# Side-chain preferences of a minibinder against a MaoC-like domain-containing protein

The starting design is an 86-residue minibinder that rests against a MaoC-like domain-containing protein from Gammaproteobacteria. All complexes described here are modelled, and all outcomes are predicted from them rather than measured.

Target: MKIKKMSDIKFGMELPLFIPDTSLSAAKEFAKIVGYSGGGRFENHSQARAQGLPGALLPGIMSMGYLTRVIHEWAPSGTIQHIDTIFRAPILADHKHIISAVVTDIDEENSVIVLDLSIKNLKAETRVFGTATISIPKF

Starting design: GRVRILDPGVPRSELARVTVTIEQDLPPDDPAPDRVEAVALISKARLRRAFADPFVFVRLLFVDPPEFRLVDIARPTRVTITIEPP

Predicted complex (target, then binder):
Amino acid sequence: MKIKKMSDIKFGMELPLFIPDTSLSAAKEFAKIVGYSGGGRFENHSQARAQGLPGALLPGIMSMGYLTRVIHEWAPSGTIQHIDTIFRAPILADHKHIISAVVTDIDEENSVIVLDLSIKNLKAETRVFGTATISIPKF
Amino acid sequence: GRVRILDPGVPRSELARVTVTIEQDLPPDDPAPDRVEAVALISKARLRRAFADPFVFVRLLFVDPPEFRLVDIARPTRVTITIEPP
């Protein structure tokens, strides 16, 4: 269900879980389009391992784009005021990950909410976590 | 600091001030800065489109500013984005 106004939101409400495209082909295409060369770490698992990595990686800032998309799809009328995230560990290409978000604060006077955000792999290991502060229409 | 004006013909009421900060825990002897910041004035319309599209978002906030490199998260990295009135 998409959020349109503050009264749609309750403390502890969970956004729908999202599985971003973390395929190697997606990482490679992203890196190509934004003009980033990582010596193969976004393009080929064997080349990434030759550099001492466990395999190819999703570019870190690609994860930021998925986080903002999850928020926008949930609350298209909302406005992001602040995002604060920690990239704790790399997201491995060709590994499934789950983005989850929970409403942890509601300021009805200022029409603002806070979301707790996380990106975890299938072993429930946190790769990225943080918060977003979002202005939501009052009516 | 330097503030980039991405939409110079847009009225001030339609602009937002966007600050992106990247912080990494670097080794003590690393000559690179452990904190990098970029500030831009961006139209609200452009920001709204950026939040709907990950490629637009990343290019607008992380790739186009010359101060930033693509984030390499071999080390813990904090990314902060603040959007406020100009």

The binder's third strand pairs, backbone to backbone, with target residues Gln81 to Phe87, placing binder Val79 and Ile81 against target Met64. Its first helix lies beside target His72 and Ile80, its second covers the helical surface around target Phe30, Ile61 and Gly65, and a loop reaches target Arg41. Below, residues belong to the binder unless labelled as the target's.

## 1. Positions 70, 72 and 81

The first mutant has valine in place of Leu70, which lacks a steady contact; asparagine in place of Asp72, salt-bridged to target Arg41; and serine in place of Ile81, which touches target Met64 and Ile83. It greatly underperforms the starting design in silico. Ser81 keeps the strand pairing but loses the hydrophobic packing, and the salt bridge disappears. Either loss could contribute.

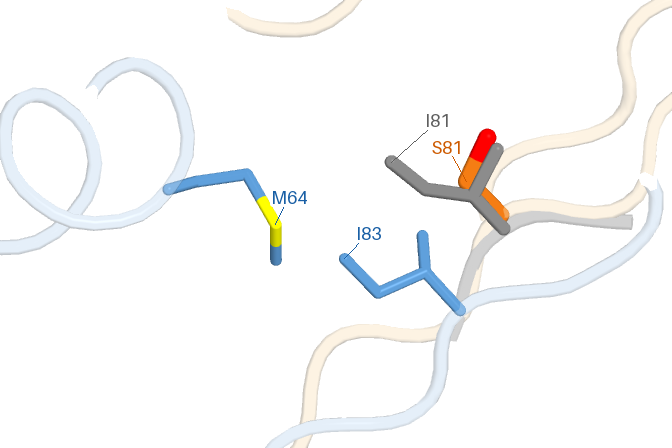
Serine in place of Ile81 near target Met64 and Ile83, with the old side chain gray, the new one orange and target residues blue. Only one of the repeated predictions is pictured each time, with dashes for its possible hydrogen bonds; the text counts only contacts that most of the models share.

## 2. Positions 57, 59 and 81

The second helix takes tyrosine in place of Phe57, which covers target Met64, Gly65 and Thr68, and aspartate in place of Arg59, hydrogen-bonded to the backbone of target Ile33. The strand takes phenylalanine in place of Ile81. The combination is predicted to be harmful. Phe81 reaches target Ile61 and Met64, but neither new helix residue holds a contact, so lost helix interactions or excess bulk may be responsible.

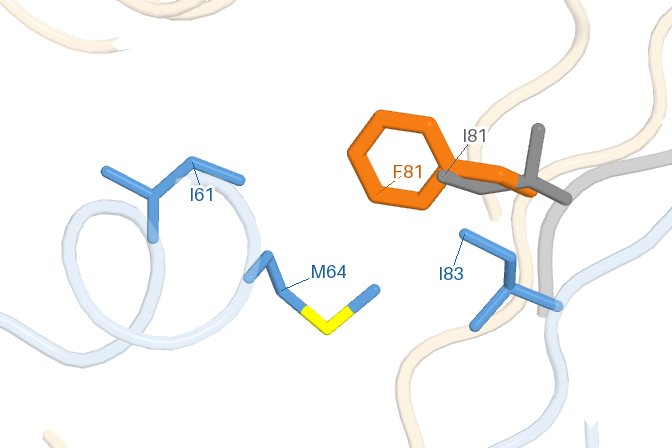
Phenylalanine in place of Ile81, with target Ile61, Met64 and Ile83.

## 3. Position 81

Lysine in place of Ile81 alone alters the strand's contact with target Met64 and Ile83. This mutant underperforms by a wide margin in silico, and cannot be placed reliably on the target. A charged side chain is probably ill suited to this hydrophobic site.

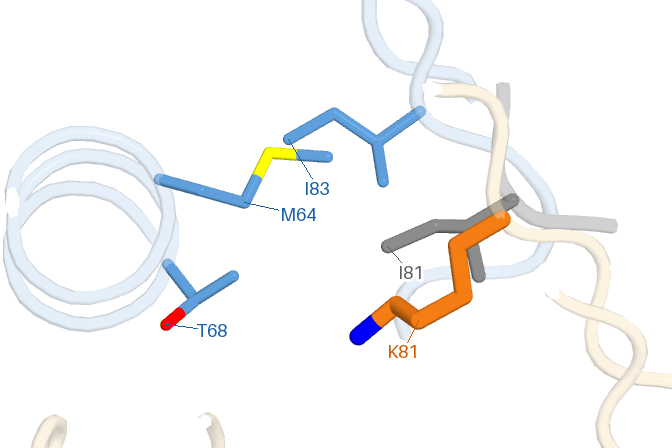
Lysine in place of Ile81, with target Met64, Thr68 and Ile83.

## 4. Position 57

Leucine in place of Phe57 removes the ring lying over target Met64, Gly65 and Thr68. The replacement is predicted to be harmless, and the starting design remains the current lead. Leu57 touches only target Met64, suggesting that a smaller hydrophobic group suffices.

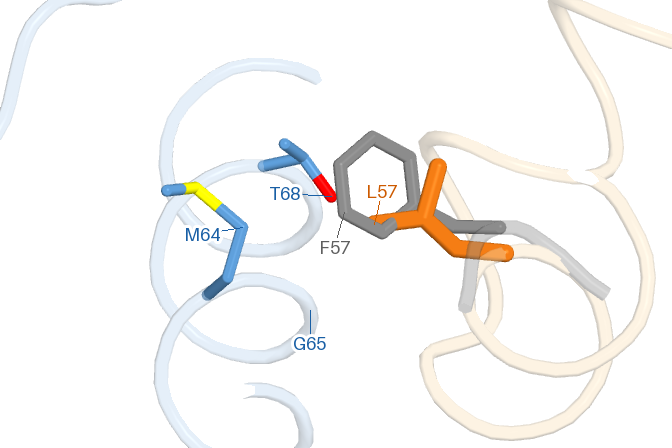
Leucine in place of Phe57, with target Met64, Gly65 and Thr68.

## 5. Positions 57, 78 and 83

Asparagine in place of Phe57 accompanies two strand replacements: leucine in place of Arg78, salt-bridged to target Asp84, and methionine in place of Ile83, which meets target Ile80 and Gln81. Together they are predicted to be very harmful. Asn57 only grazes the target, the salt bridge is gone, and Met83 retains packing only with target Ile80. The cost cannot be apportioned.

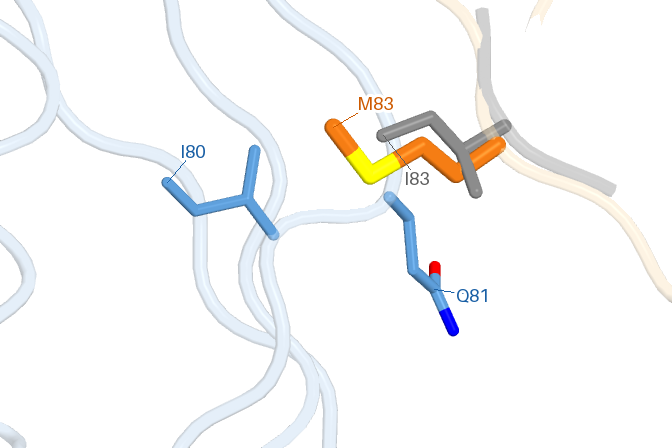
Methionine in place of Ile83, with target Ile80 and Gln81.

## 6. Position 83

Valine in place of Ile83 shortens the side chain beside target Ile80 and Gln81. The mutant outperforms the starting design in silico and becomes the current lead. Val83 keeps its pairing and packing with target Gln81, while Phe51 gains backbone hydrogen bonds to target Thr68 and Arg69. Better seating is possible, but those bonds also appeared in mutant 4 without benefit.

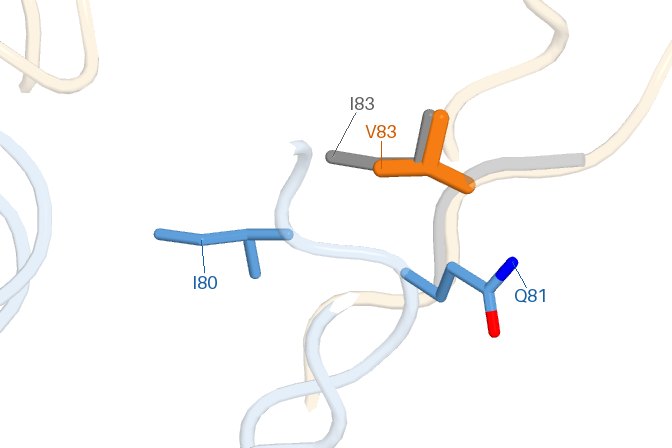
Valine in place of Ile83, with target Ile80 and Gln81.

## 7. Position 58

Glycine in place of Val58 removes a second-helix side chain that now touches target Val34, Ile61 and Met62. It is predicted to be harmless, but is not carried forward. Phe55, Phe57 and Arg59 gain contacts with target Met62, Ile61 and Ile33 respectively, perhaps compensating.

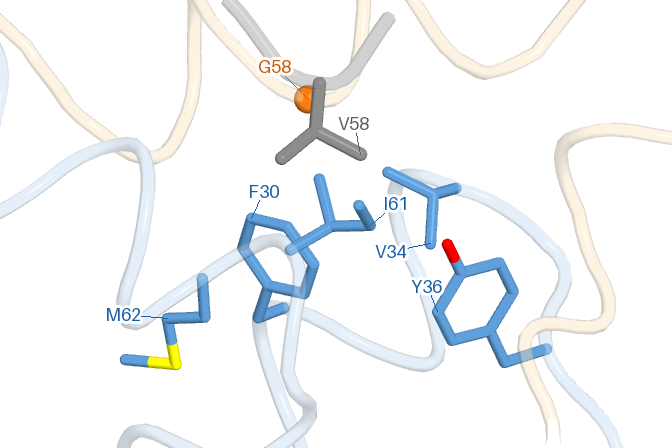
Glycine in place of Val58, with target residues including Val34, Ile61 and Met62.

## 8. Positions 51, 52 and 79

The first helix receives tyrosine in place of Phe51, which touches target Thr68 and Ile80, and methionine in place of Ala52, beside target His72. Isoleucine in place of Val79 enlarges the strand residue against target Met64 and Phe87. The mutant underperforms in silico. Local packing persists, but Arg48 and Thr80 lose hydrogen bonds to the target, possibly because added bulk shifts the binder.

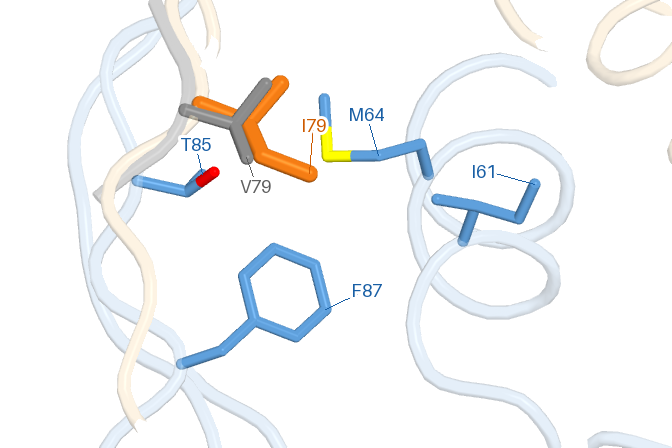
Isoleucine in place of Val79, with target Ile61, Met64, Thr85 and Phe87.

## 9. Positions 70, 74 and 81

This mutant has serine in place of Leu70, now against target Tyr36; arginine in place of Ala74, a loop residue without a steady partner; and arginine in place of Ile81. It is predicted to be very harmful. Arg81 loses target Met64, and Arg74 approaches the like-charged target Arg41. Both seem unfavorable, the former echoing the lysine result.

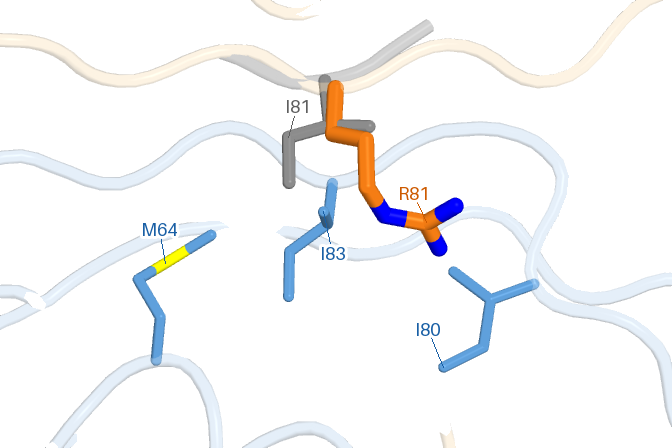
Arginine in place of Ile81, with target Met64, Ile80 and Ile83.

## 10. Positions 54, 77 and 78

Serine in place of Pro54, a second-helix residue against target Gly65, Tyr66 and Arg69, joins phenylalanine in place of Thr77, paired with target Phe87, and asparagine in place of Arg78, the partner of target Asp84. The mutant underperforms in silico. Phe77 adds packing, but Ser54 retains only target Gly65 and Asn78 reduces the salt bridge to a hydrogen bond. These losses may outweigh the gain.

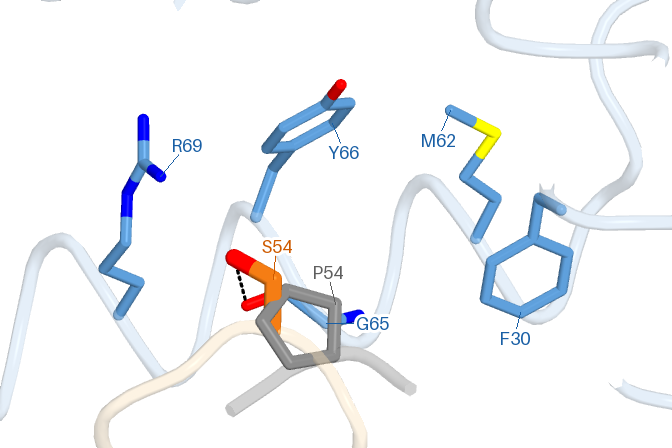
Serine in place of Pro54, with target residues including Gly65, Tyr66 and Arg69.

## 11. Positions 52, 55 and 57

The helices take glycine in place of Ala52, beside target His72; lysine in place of Phe55, against target Ile33; and leucine in place of Phe57. The set is predicted to be harmless, leaving the current lead unchanged. Leu57 holds target Met64, and Lys55 lies along target Phe30 and Ile33, its aliphatic stem probably standing in for the ring.

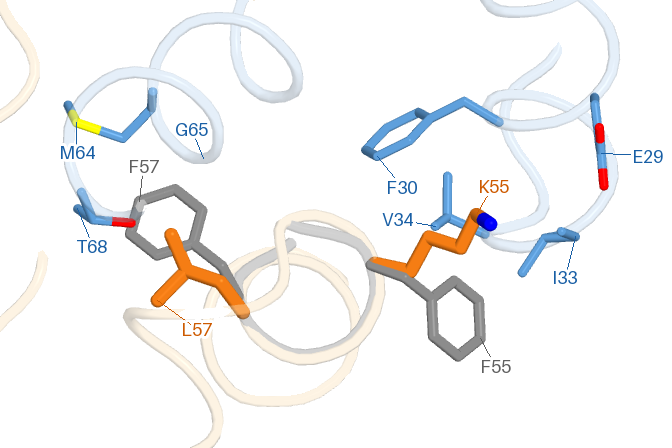
Leucine in place of Phe57 and lysine in place of Phe55, with target residues including Phe30, Ile33 and Met64.

## 12. Position 55

Tryptophan in place of Phe55 presents a larger ring to target Ile33. The mutant roughly matches the current lead in silico and is not retained. Trp55 also reaches target Glu29 and Phe30, but the extra coverage apparently adds little.

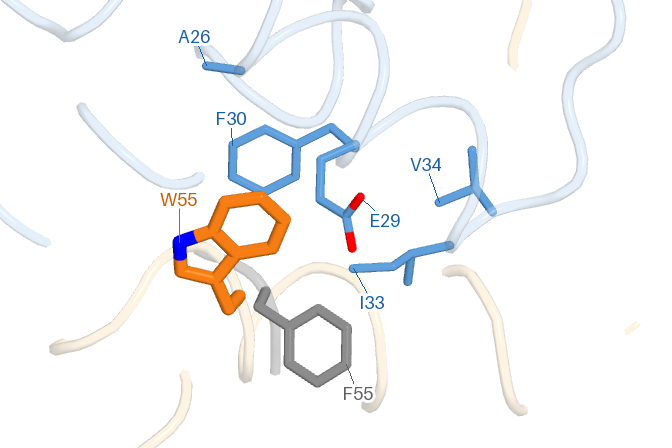
Tryptophan in place of Phe55, with target residues including Glu29, Phe30 and Ile33.

## 13. Position 73

Arginine in place of Ile73 changes a loop residue touching target Leu57 and Gly60. It is predicted to be harmless and is not kept. Arg73 merely brushes target Arg41, and Asp72 loses its salt bridge, suggesting that both the bridge and the isoleucine's packing are dispensable.

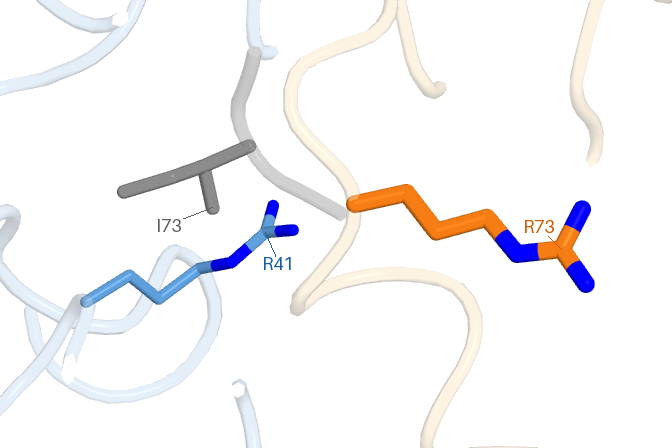
Arginine in place of Ile73 near target Arg41, with the old binder laid onto the new pose.

## 14. Positions 58, 73 and 83

This mutant combines glycine in place of Val58, against target Val34, Ile61 and Met62; proline in place of Ile73, against target Leu57 and Gly60; and threonine in place of Val83, against target Gln81. It outperforms the current lead in silico, and all three replacements are carried forward. Thr83 adds a hydrogen bond to the backbone of target Ile80. Gly58 and Pro73 make little contact, but Pro65 now meets target Tyr36. The new bond or a reshaped loop could explain the gain, though neither is isolated.

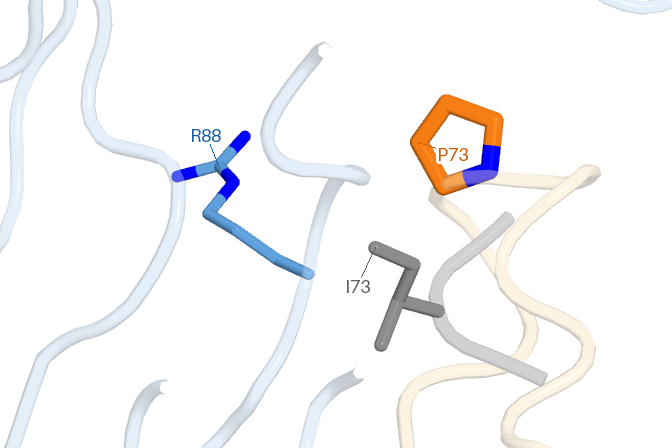
Proline in place of Ile73 near target Arg88, with the old binder laid onto the new pose.

## 15. Positions 52, 69 and 83

Glycine in place of Ala52, beside target His72, accompanies alanine in place of Arg69, a loop residue near target Arg41, and valine in place of Thr83, hydrogen-bonded to target Ile80. The combination is predicted to be harmful. A like-charge pairing is removed, but so is the threonine's side-chain bond. Since Gly52 was tolerated in mutant 11, that bond plausibly matters, although Ala69 may contribute.

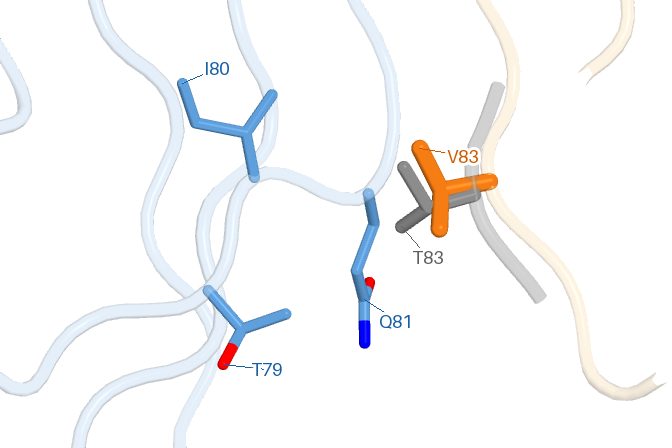
Valine in place of Thr83, with target Thr79, Ile80 and Gln81.

## 16. Positions 48, 70 and 77

The replacements are alanine in place of Arg48, which contacts target His72 and Pro76 from the first helix; aspartate in place of Leu70, now against target Phe87 and Pro90; and serine in place of Thr77, paired with target Phe87. They are predicted to be harmless and are not retained. Ser77 preserves the pairing, and a restored salt bridge between Asp72 and target Arg41 may offset contacts lost at the other positions.

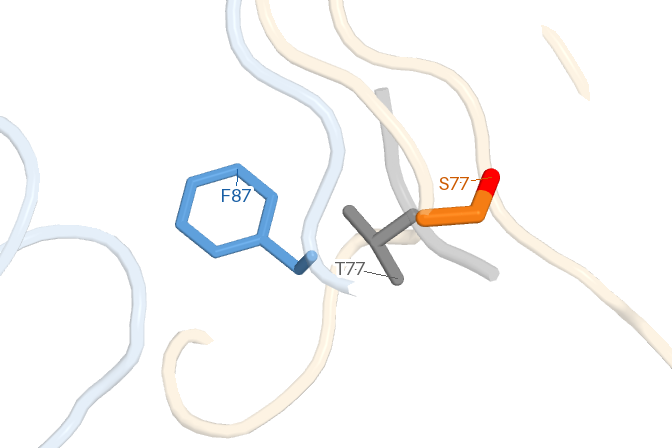
Serine in place of Thr77, with target Phe87.

## 17. Positions 51, 57 and 69

This mutant has leucine in place of Phe51, against target Thr68 and Ile80; tryptophan in place of Phe57, against target Ile61, Met64 and Gly65; and tyrosine in place of Arg69, near target Arg41. It underperforms in silico. Leu51 keeps its partners and Tyr69 gains some, but Trp57 loses target Met64, and Pro65, Phe68 and Leu70 each give up a contact. The cost may lie in either helix or loop.

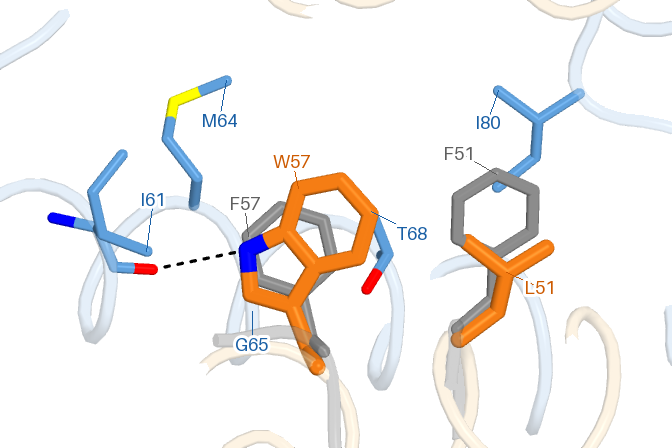
Leucine in place of Phe51 and tryptophan in place of Phe57, with target residues including Met64, Thr68 and Ile80.

## 18. Position 55

Lysine in place of Phe55 removes a ring now touching target Glu29, Phe30, Ile33 and Met62. The mutant performs about as well in silico as the current lead, which stands. Lys55 keeps target Ile33 and forms a salt bridge with target Glu29, probably balancing the reduced packing.

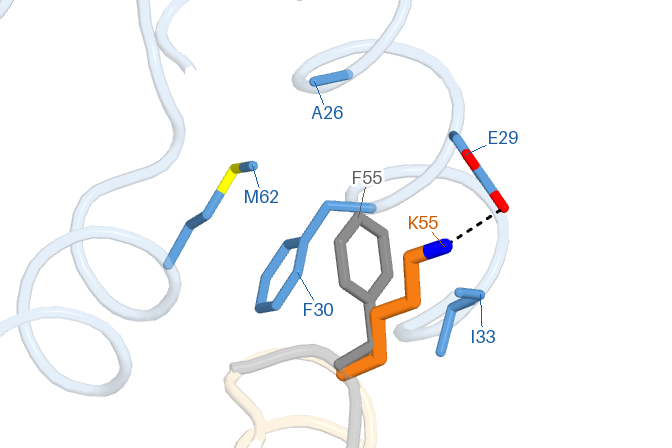
Lysine in place of Phe55, with target residues including Glu29, Phe30 and Ile33.

## 19. Position 50

Glutamine in place of Ala50 lengthens a first-helix residue that only skims target Thr68. It is predicted to be harmful. Gln50 remains equally peripheral, while Pro65, Glu67 and Ile81 lose interactions elsewhere. The local contacts do not explain this result.

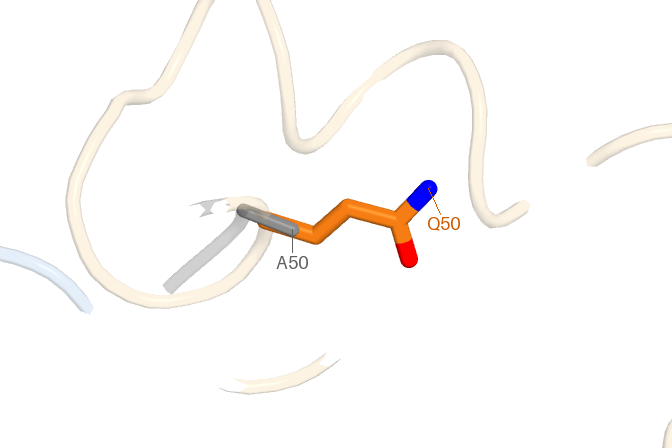
Glutamine in place of Ala50, with no target residue close enough to draw.

## What the target asks of a binder

The best design is mutant 14, with glycine in place of Val58, proline in place of Ile73 and threonine in place of the original Ile83. It greatly outperforms the starting design in silico, and its interface is modelled with confidence.

Final design: GRVRILDPGVPRSELARVTVTIEQDLPPDDPAPDRVEAVALISKARLRRAFADPFVFGRLLFVDPPEFRLVDPARPTRVTITTEPP

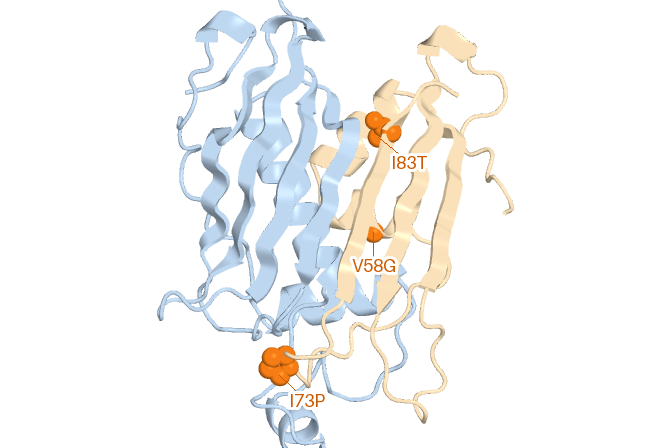
The final complex, with the target pale blue, the binder pale orange and side chains that differ from the start as orange spheres.

The predictions favor a strand paired with target Gln81 to Phe87, together with hydrophobic cover for target Met64 from Phe57, Val79 and Ile81. Isoleucine at position 81 is the clearest preference, as every mutant that replaces it underperforms. Position 57 accepts phenylalanine or leucine. Position 83 favors a small branched residue: valine over isoleucine, and probably threonine over valine, since its hydroxyl can reach the target backbone. Phe51 against target Thr68 and Ile80, Pro54 over target Gly65, and Arg78 opposite target Asp84 appear worth keeping, although they, like Val79, are changed only in combinations.

Positions 55, 58 and 73 are more permissive, with aromatic residues and lysine faring alike at 55. The predictions argue against charge at position 81 and glutamine at 50. Less certainly, they disfavor polar or oversized side chains around target Met64 and the loss of the salt bridge to target Asp84.